The surface that this binder covers on its target, competence protein J (ComJ) from a member of the Pseudomonadota, changes character from one side to the other. One side is acidic, with aspartates and glutamates in exposed loops. The middle is greasier, built from aromatic and aliphatic side chains on strands and loops, and beyond it a helix presents both hydrophobic residues and arginines. A binder therefore meets negative charge, a nonpolar strip and positive charge within one footprint. Structures and binding effects alike are computed here, not measured in the laboratory.

The target chain reads: MLANFLMTVLYTQITVATPPGPIPALLWTDDHVAQGFAWSPGFVSFGIPDHDGDVRVSVLRDVAFGIDAGTLWAVQTPIKVVGPGIEVGTVGYEHAVAVPPGHYNLVFEARHPEAGEVEEVAYAVRLHFIETSSPTFAILKTGEDVTAERVLSETAEIIRDRLGSG
The binder, a 70-residue minibinder of three helices, starts as: MSRNENLTREERRERKERKRQEFLEFVLEVIEKFLEQGDPDGAERFLASIGQFLLKDEFDAFLELIREAR

In the starting model, the binder's helix 1 faces the acidic side. Its R15 and K19 form salt bridges with the target's D50, R15 also reaches D52, and R12 and K16 pair with E144 and D145. The binder's F23 and F53 pack on the target's Y11, with F53 also touching Q13 and V91. In helix 3, the binder's F59 packs on L27, I159 and L163 of the target, and D60 forms a salt bridge with R162. Between helices 2 and 3, the loop residue L55 rests on the target's W28. Each round below makes one or more swaps in the parent, meaning the best design so far, and a changed design becomes the new parent only if it is predicted to bind better.

The first round makes the swap L55I in the loop between helices 2 and 3. It is predicted to boost binding, and the design with I55 becomes the parent. The old leucine packs on the target's W28, whereas the isoleucine packs on T29 next to it. Elsewhere, the binder's F59 adds a contact with the target's R162. The two side chains are equally greasy and similar in size, so the gain probably reflects a better fit of the branched shape.

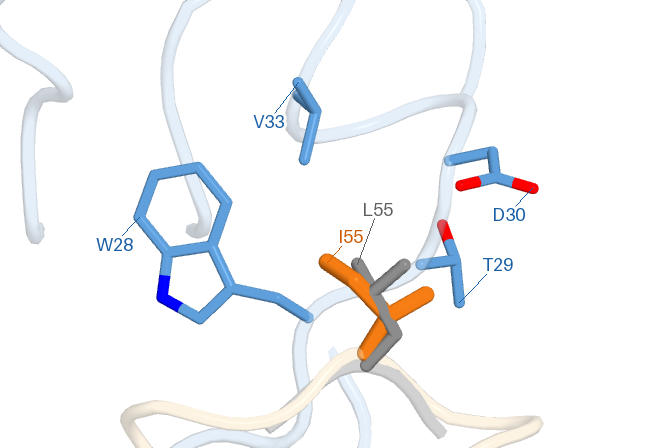
Close-up of L55I, with the old side chain in gray, the new one in orange and the target's W28, T29, D30 and V33 in blue. Each close-up shows one of several predicted models, with close polar atoms joined by dashes; the discussion ignores those that don't recur across predictions.

The next round turns to helix 3 with E64A, which is predicted to leave binding about the same, so the parent stays. Neither the glutamate nor the alanine has a steady contact with the target. A salt bridge between the binder's R3 and the target's E120 disappears from the model, yet the predicted binding hardly responds. Position 64 seems to lie outside the working interface, which would explain why removing its charge matters so little.

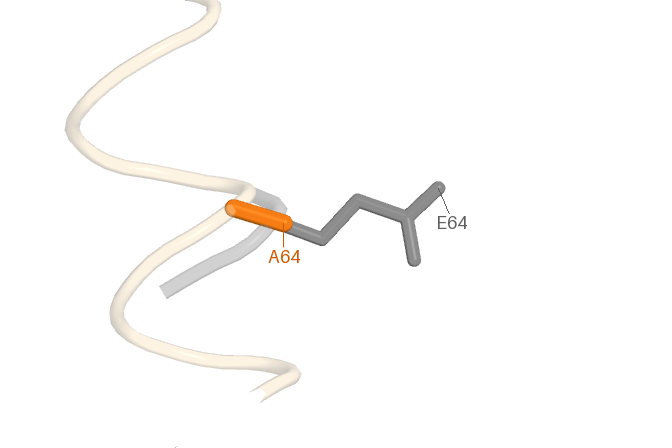
Close-up of E64A, where no target residue is close enough to be drawn.

Two swaps come together in the following round: I55P in the loop and D60N in helix 3. Together they are predicted to diminish binding by a large margin, and the parent is kept. In the parent, I55 packs on the target's T29 and D60 holds a salt bridge with R162. With both swaps in place, the model no longer settles on a trustworthy arrangement, so no new contacts can be read from it. Asparagine lacks the negative charge that pairs with R162, a likely contributor, but proline's stiff backbone could be as much to blame, and the pair cannot be separated.

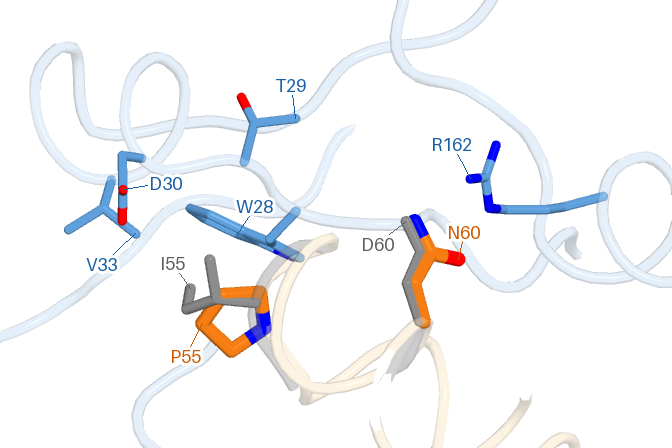
Close-up of I55P + D60N, with the variant laid onto the earlier design's pose and the target's W28, T29, D30, V33 and R162 drawn.

Position 55 is then tested alone with I55V. Binding is predicted to stay level, and I55 remains in the parent. Valine still packs on the target's T29 and also touches D30, while the salt bridge from the binder's R3 to E120 is lost. Valine is branched like isoleucine and only slightly smaller, which probably explains why the loop tolerates it.

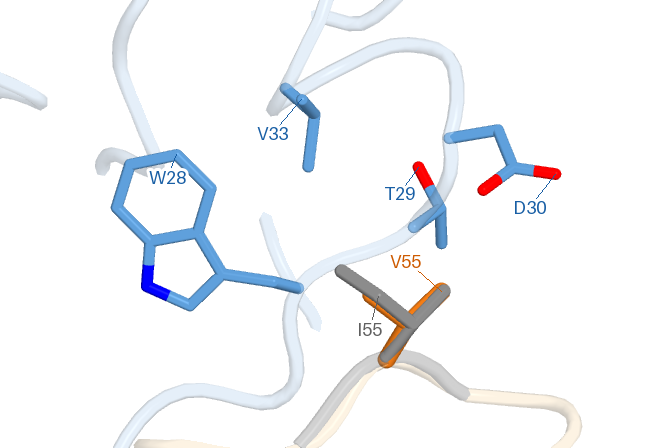
Close-up of I55V, with the target's W28, T29, D30 and V33 drawn.

Another paired round puts G51W near the end of helix 2 and F59D in helix 3. The combination is predicted to diminish binding severely, and neither swap is carried forward. In the parent, G51 only grazes the target's L27 and I159, while F59 packs on L27, I159, R162 and L163. The variant gives no reliable docked arrangement. A charged aspartate is a poor replacement for an aromatic ring among leucines and an isoleucine, though the bulky tryptophan might have done the damage by itself.

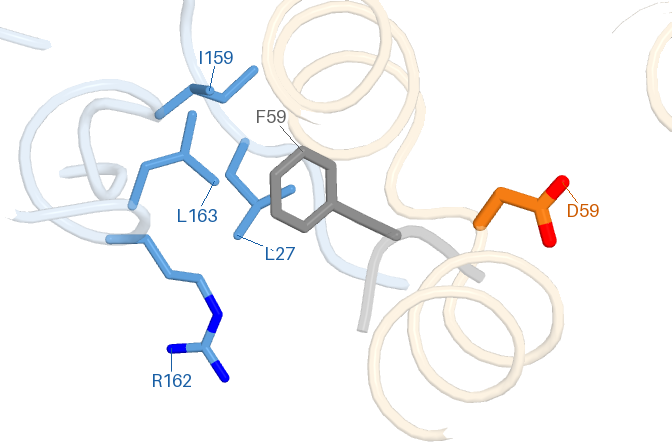
Close-up of F59D, with the variant laid onto the earlier design's pose and the target's L27, I159, R162 and L163 drawn.

The next round combines S2F in the binder's N-terminal loop with F53W in helix 2. It is predicted to diminish binding, and the parent is unchanged. S2 lightly touches the target's V121, a contact that F2 does not keep. F53 packs on Y11 and V91, and W53 keeps both while adding Q13. The salt bridge between the binder's R3 and E120 is also lost, but the same loss accompanied swaps with little predicted effect. The contacts therefore leave the drop unexplained, and neither swap can be singled out.

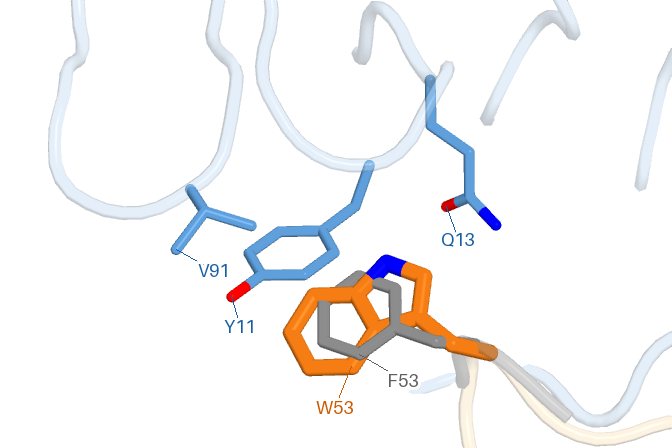
Close-up of F53W, with the target's Y11, Q13 and V91 drawn.

F53 is now changed alone, to leucine. F53L is predicted to make no real difference to binding, and the phenylalanine stays in the parent. Leucine keeps the packing on the target's Y11 but gives up V91. Its side chain is smaller but still nonpolar, which may be enough for this greasy part of the surface.

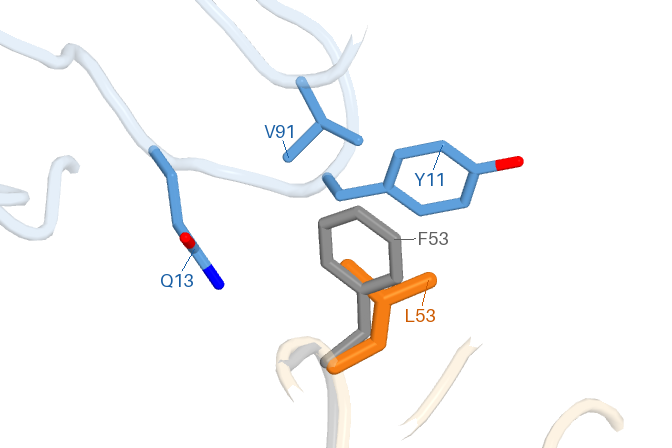
Close-up of F53L, with the target's Y11, Q13 and V91 drawn.

The loop is revisited with I55W as the only swap. A large loss of binding is predicted, and I55 is retained. The isoleucine's packing on the target's T29 has no dependable counterpart in the variant, because the model does not place the complex with confidence. Tryptophan is nonpolar enough but much larger than isoleucine or valine, so the likely problem is lack of room.

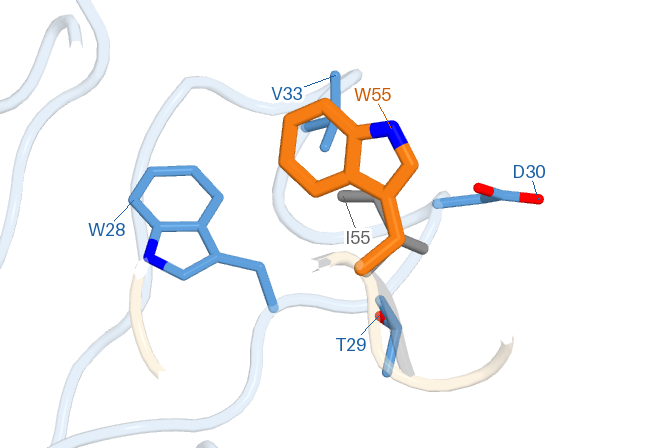
Close-up of I55W, with the target's W28, T29, D30 and V33 drawn.

Two glutamates enter together in the next round, A48E in helix 2 and K56E at the start of helix 3. The pair is predicted to boost binding, and both swaps join the parent. A48 barely meets the target's I159 and L163, whereas E48 forms a salt bridge with R160 and packs on L163. K56 packs on L27 and T29 but sits near R162, which has the same charge. E56 keeps that packing and the backbone hydrogen bond with W28, and forms a salt bridge with R162, at the price of lying near the target's E157. The binder's R3 also gains a salt bridge with D52. Negative charge facing the target's arginines is the probable reason for the gain, though the share due to each glutamate is unknown.

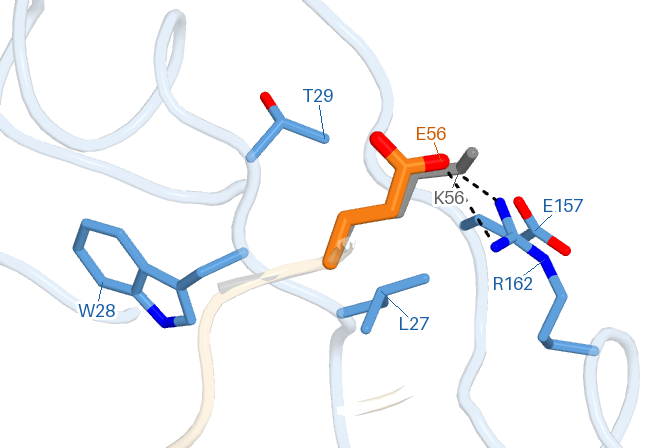
Close-up of K56E, with the target's L27, W28, T29, E157 and R162 drawn.

Helix 2 receives two more swaps in the following round, E44Y and Q52K. Together they are predicted to diminish binding, so the parent keeps E44 and Q52. E44 packs on the target's L163, a contact that Y44 reduces to a light touch. K52 keeps what Q52 had: a hydrogen bond from its backbone to Q13, and packing on A25. On the acidic side, the binder's R3 loses its salt bridge with D52, R15 loses the one with D50, and K19 no longer packs on D50. Those lost charge pairs plausibly account for the weaker prediction, but which swap disturbs them is unclear.

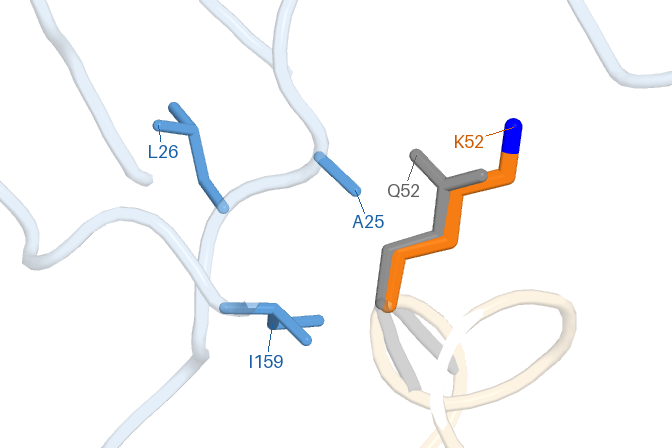
Close-up of Q52K, with the target's A25, L26 and I159 drawn.

Next, S2N in the N-terminal loop is paired with E48I in helix 2. Binding is predicted to diminish, and the parent stays as it was. The light touch of S2 on the target's V121 is absent with N2. I48 still packs on L163 but cannot make the salt bridge that E48 has with R160, and the binder's F59 loses its own packing on L163. The missing charge pair is a reasonable explanation, although S2N may contribute.

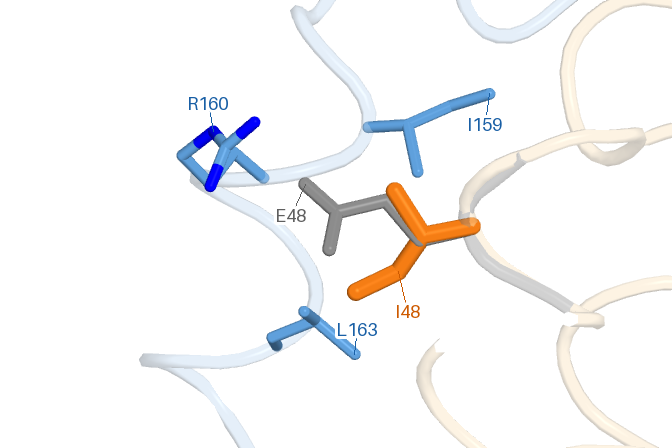
Close-up of E48I, with the target's I159, R160 and L163 drawn.

F53 is tested again, this time with F53Y. The swap is predicted to leave binding essentially unchanged, and F53 stays. Both the phenylalanine and the tyrosine pack on the target's Y11, Q13 and V91. Tyrosine keeps the aromatic ring and adds only a hydroxyl group, so a similar result is unsurprising.

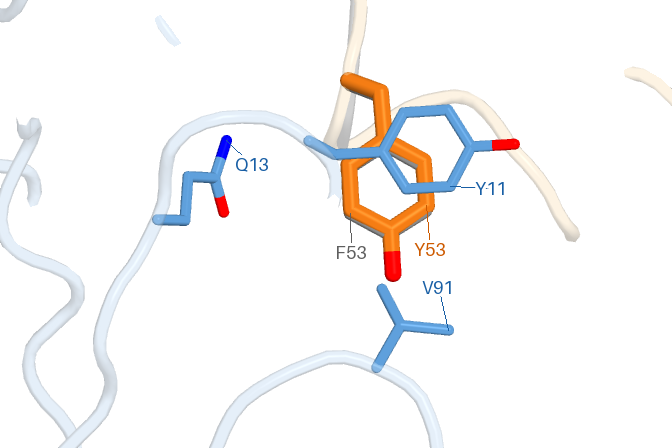
Close-up of F53Y, with the target's Y11, Q13 and V91 drawn.

On helix 1, the single swap K19R is predicted to boost binding, and R19 enters the parent. K19 packs on the target's D50 and forms a salt bridge with it. R19 forms salt bridges with both D50 and D52, and the neighboring R15 of the binder gains a hydrogen bond to the backbone of D50. Arginine keeps the positive charge but spreads it over a broader group, which probably helps it to serve two aspartates at once.

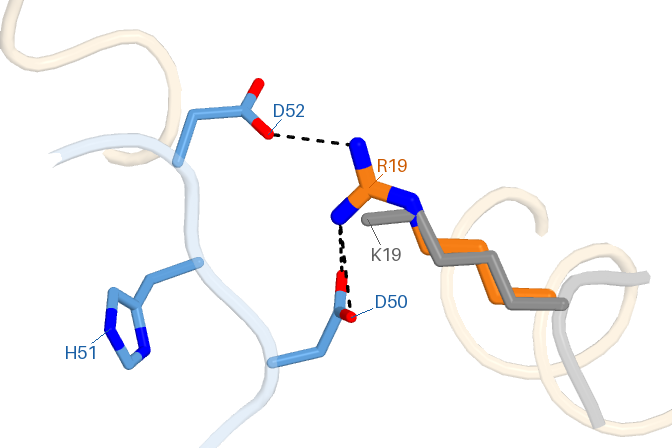
Close-up of K19R, with the target's D50, H51 and D52 drawn.

The next round joins N4L in the N-terminal loop to I55K in the loop before helix 3. The two are predicted to diminish binding, and neither is kept. N4 packs on the target's H51, while L4 moves to E120 and A122. I55 packs on T29, while K55 forms a salt bridge with D30 instead. The binder's R15 also loses its hydrogen bond to the backbone of D50. The new salt bridge evidently does not make up for the rest, perhaps because a charged lysine replaces a nonpolar side chain, but N4L is an equally open explanation.

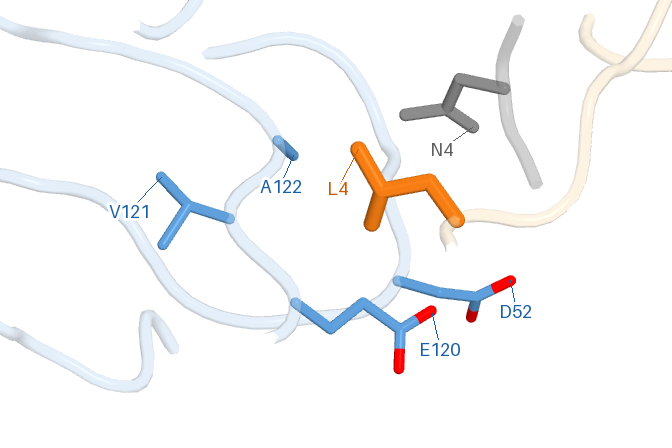
Close-up of N4L, with the old binder laid onto the new pose and the target's D52, E120, V121 and A122 drawn.

G51 is then changed alone, to arginine. G51R is predicted to diminish binding by a large margin, and the glycine remains. G51 barely touches the target's I159, and with R51 the model finds no arrangement it can trust. Since glycine has no side chain beyond a hydrogen, there is probably little space here for a long one.

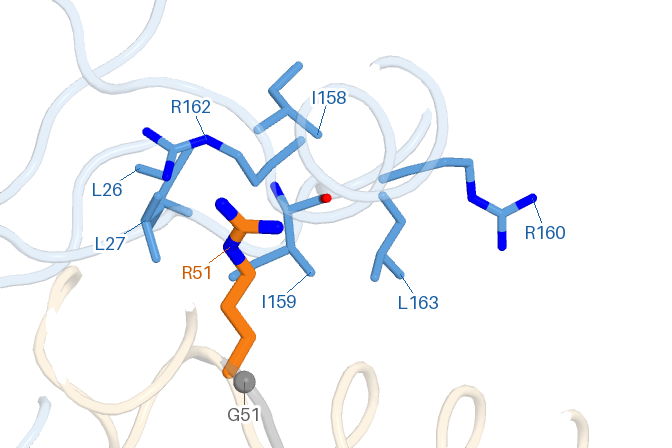
Close-up of G51R, with the variant laid onto the earlier design's pose and the target's L26, L27, I158, I159, R160, R162 and L163 drawn.

Position 19 is examined once more with R19H. Binding is predicted to be about the same, and R19 stays in the parent. The histidine exchanges the salt bridges with the target's D50 and D52 for a hydrogen bond to D50 and packing against it, and the binder's R15 also packs on D50. Histidine is polar and can still engage the aspartate, which may offset the lost salt bridges.

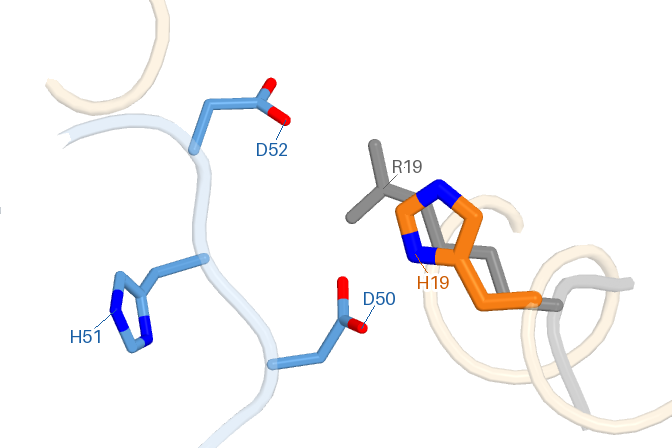
Close-up of R19H, with the target's D50, H51 and D52 drawn.

The best design overall is thus the parent that carries K19R, A48E, L55I and K56E, and it is predicted to bind far better than the starting design: MSRNENLTREERRERKERRRQEFLEFVLEVIEKFLEQGDPDGAERFLESIGQFLIEDEFDAFLELIREAR

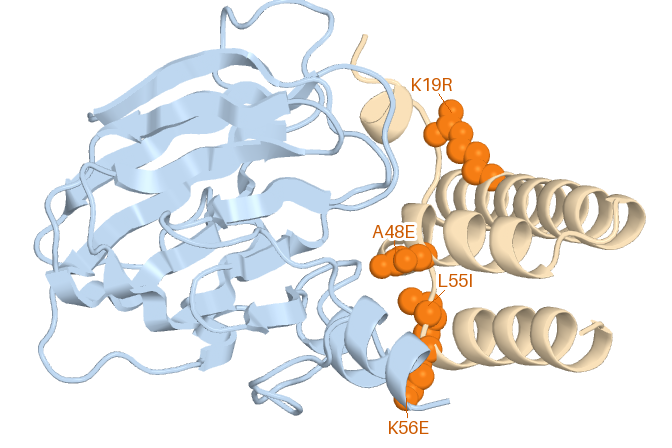
The whole final complex, with the target in pale blue, the binder in pale orange and the side chains that differ from the start as orange spheres.

Taken together, the predictions favor a binder that matches each part of this surface in kind. Toward the target's D50 and D52, helix 1 should present positive or hydrogen-bonding side chains: R15 stays throughout, and at position 19 arginine is preferred to lysine, with histidine about as good. R12 and K16, facing E144 and D145, suit the same pattern but are never varied. Toward R160 and R162, the favored side chains are acidic. E48 and E56 improve the design as a pair, and D60 already pairs with R162, though its one replacement came alongside a proline.

In the nonpolar middle, position 53 accepts phenylalanine, tyrosine or leucine about equally, while tryptophan was tried only with S2F and fared worse. F59 looks valuable for its broad packing, but its replacement by aspartate came together with G51W. Position 55 favors a compact, branched nonpolar residue, isoleucine or valine. Tryptophan there is predicted to be very harmful, and proline and lysine did poorly only in combination with other swaps. Position 51 is best left as glycine, since arginine alone is predicted to cost a great deal. What to avoid, then, is bulk at positions 51 and 55, and the loss of charges that face opposite charges on the target.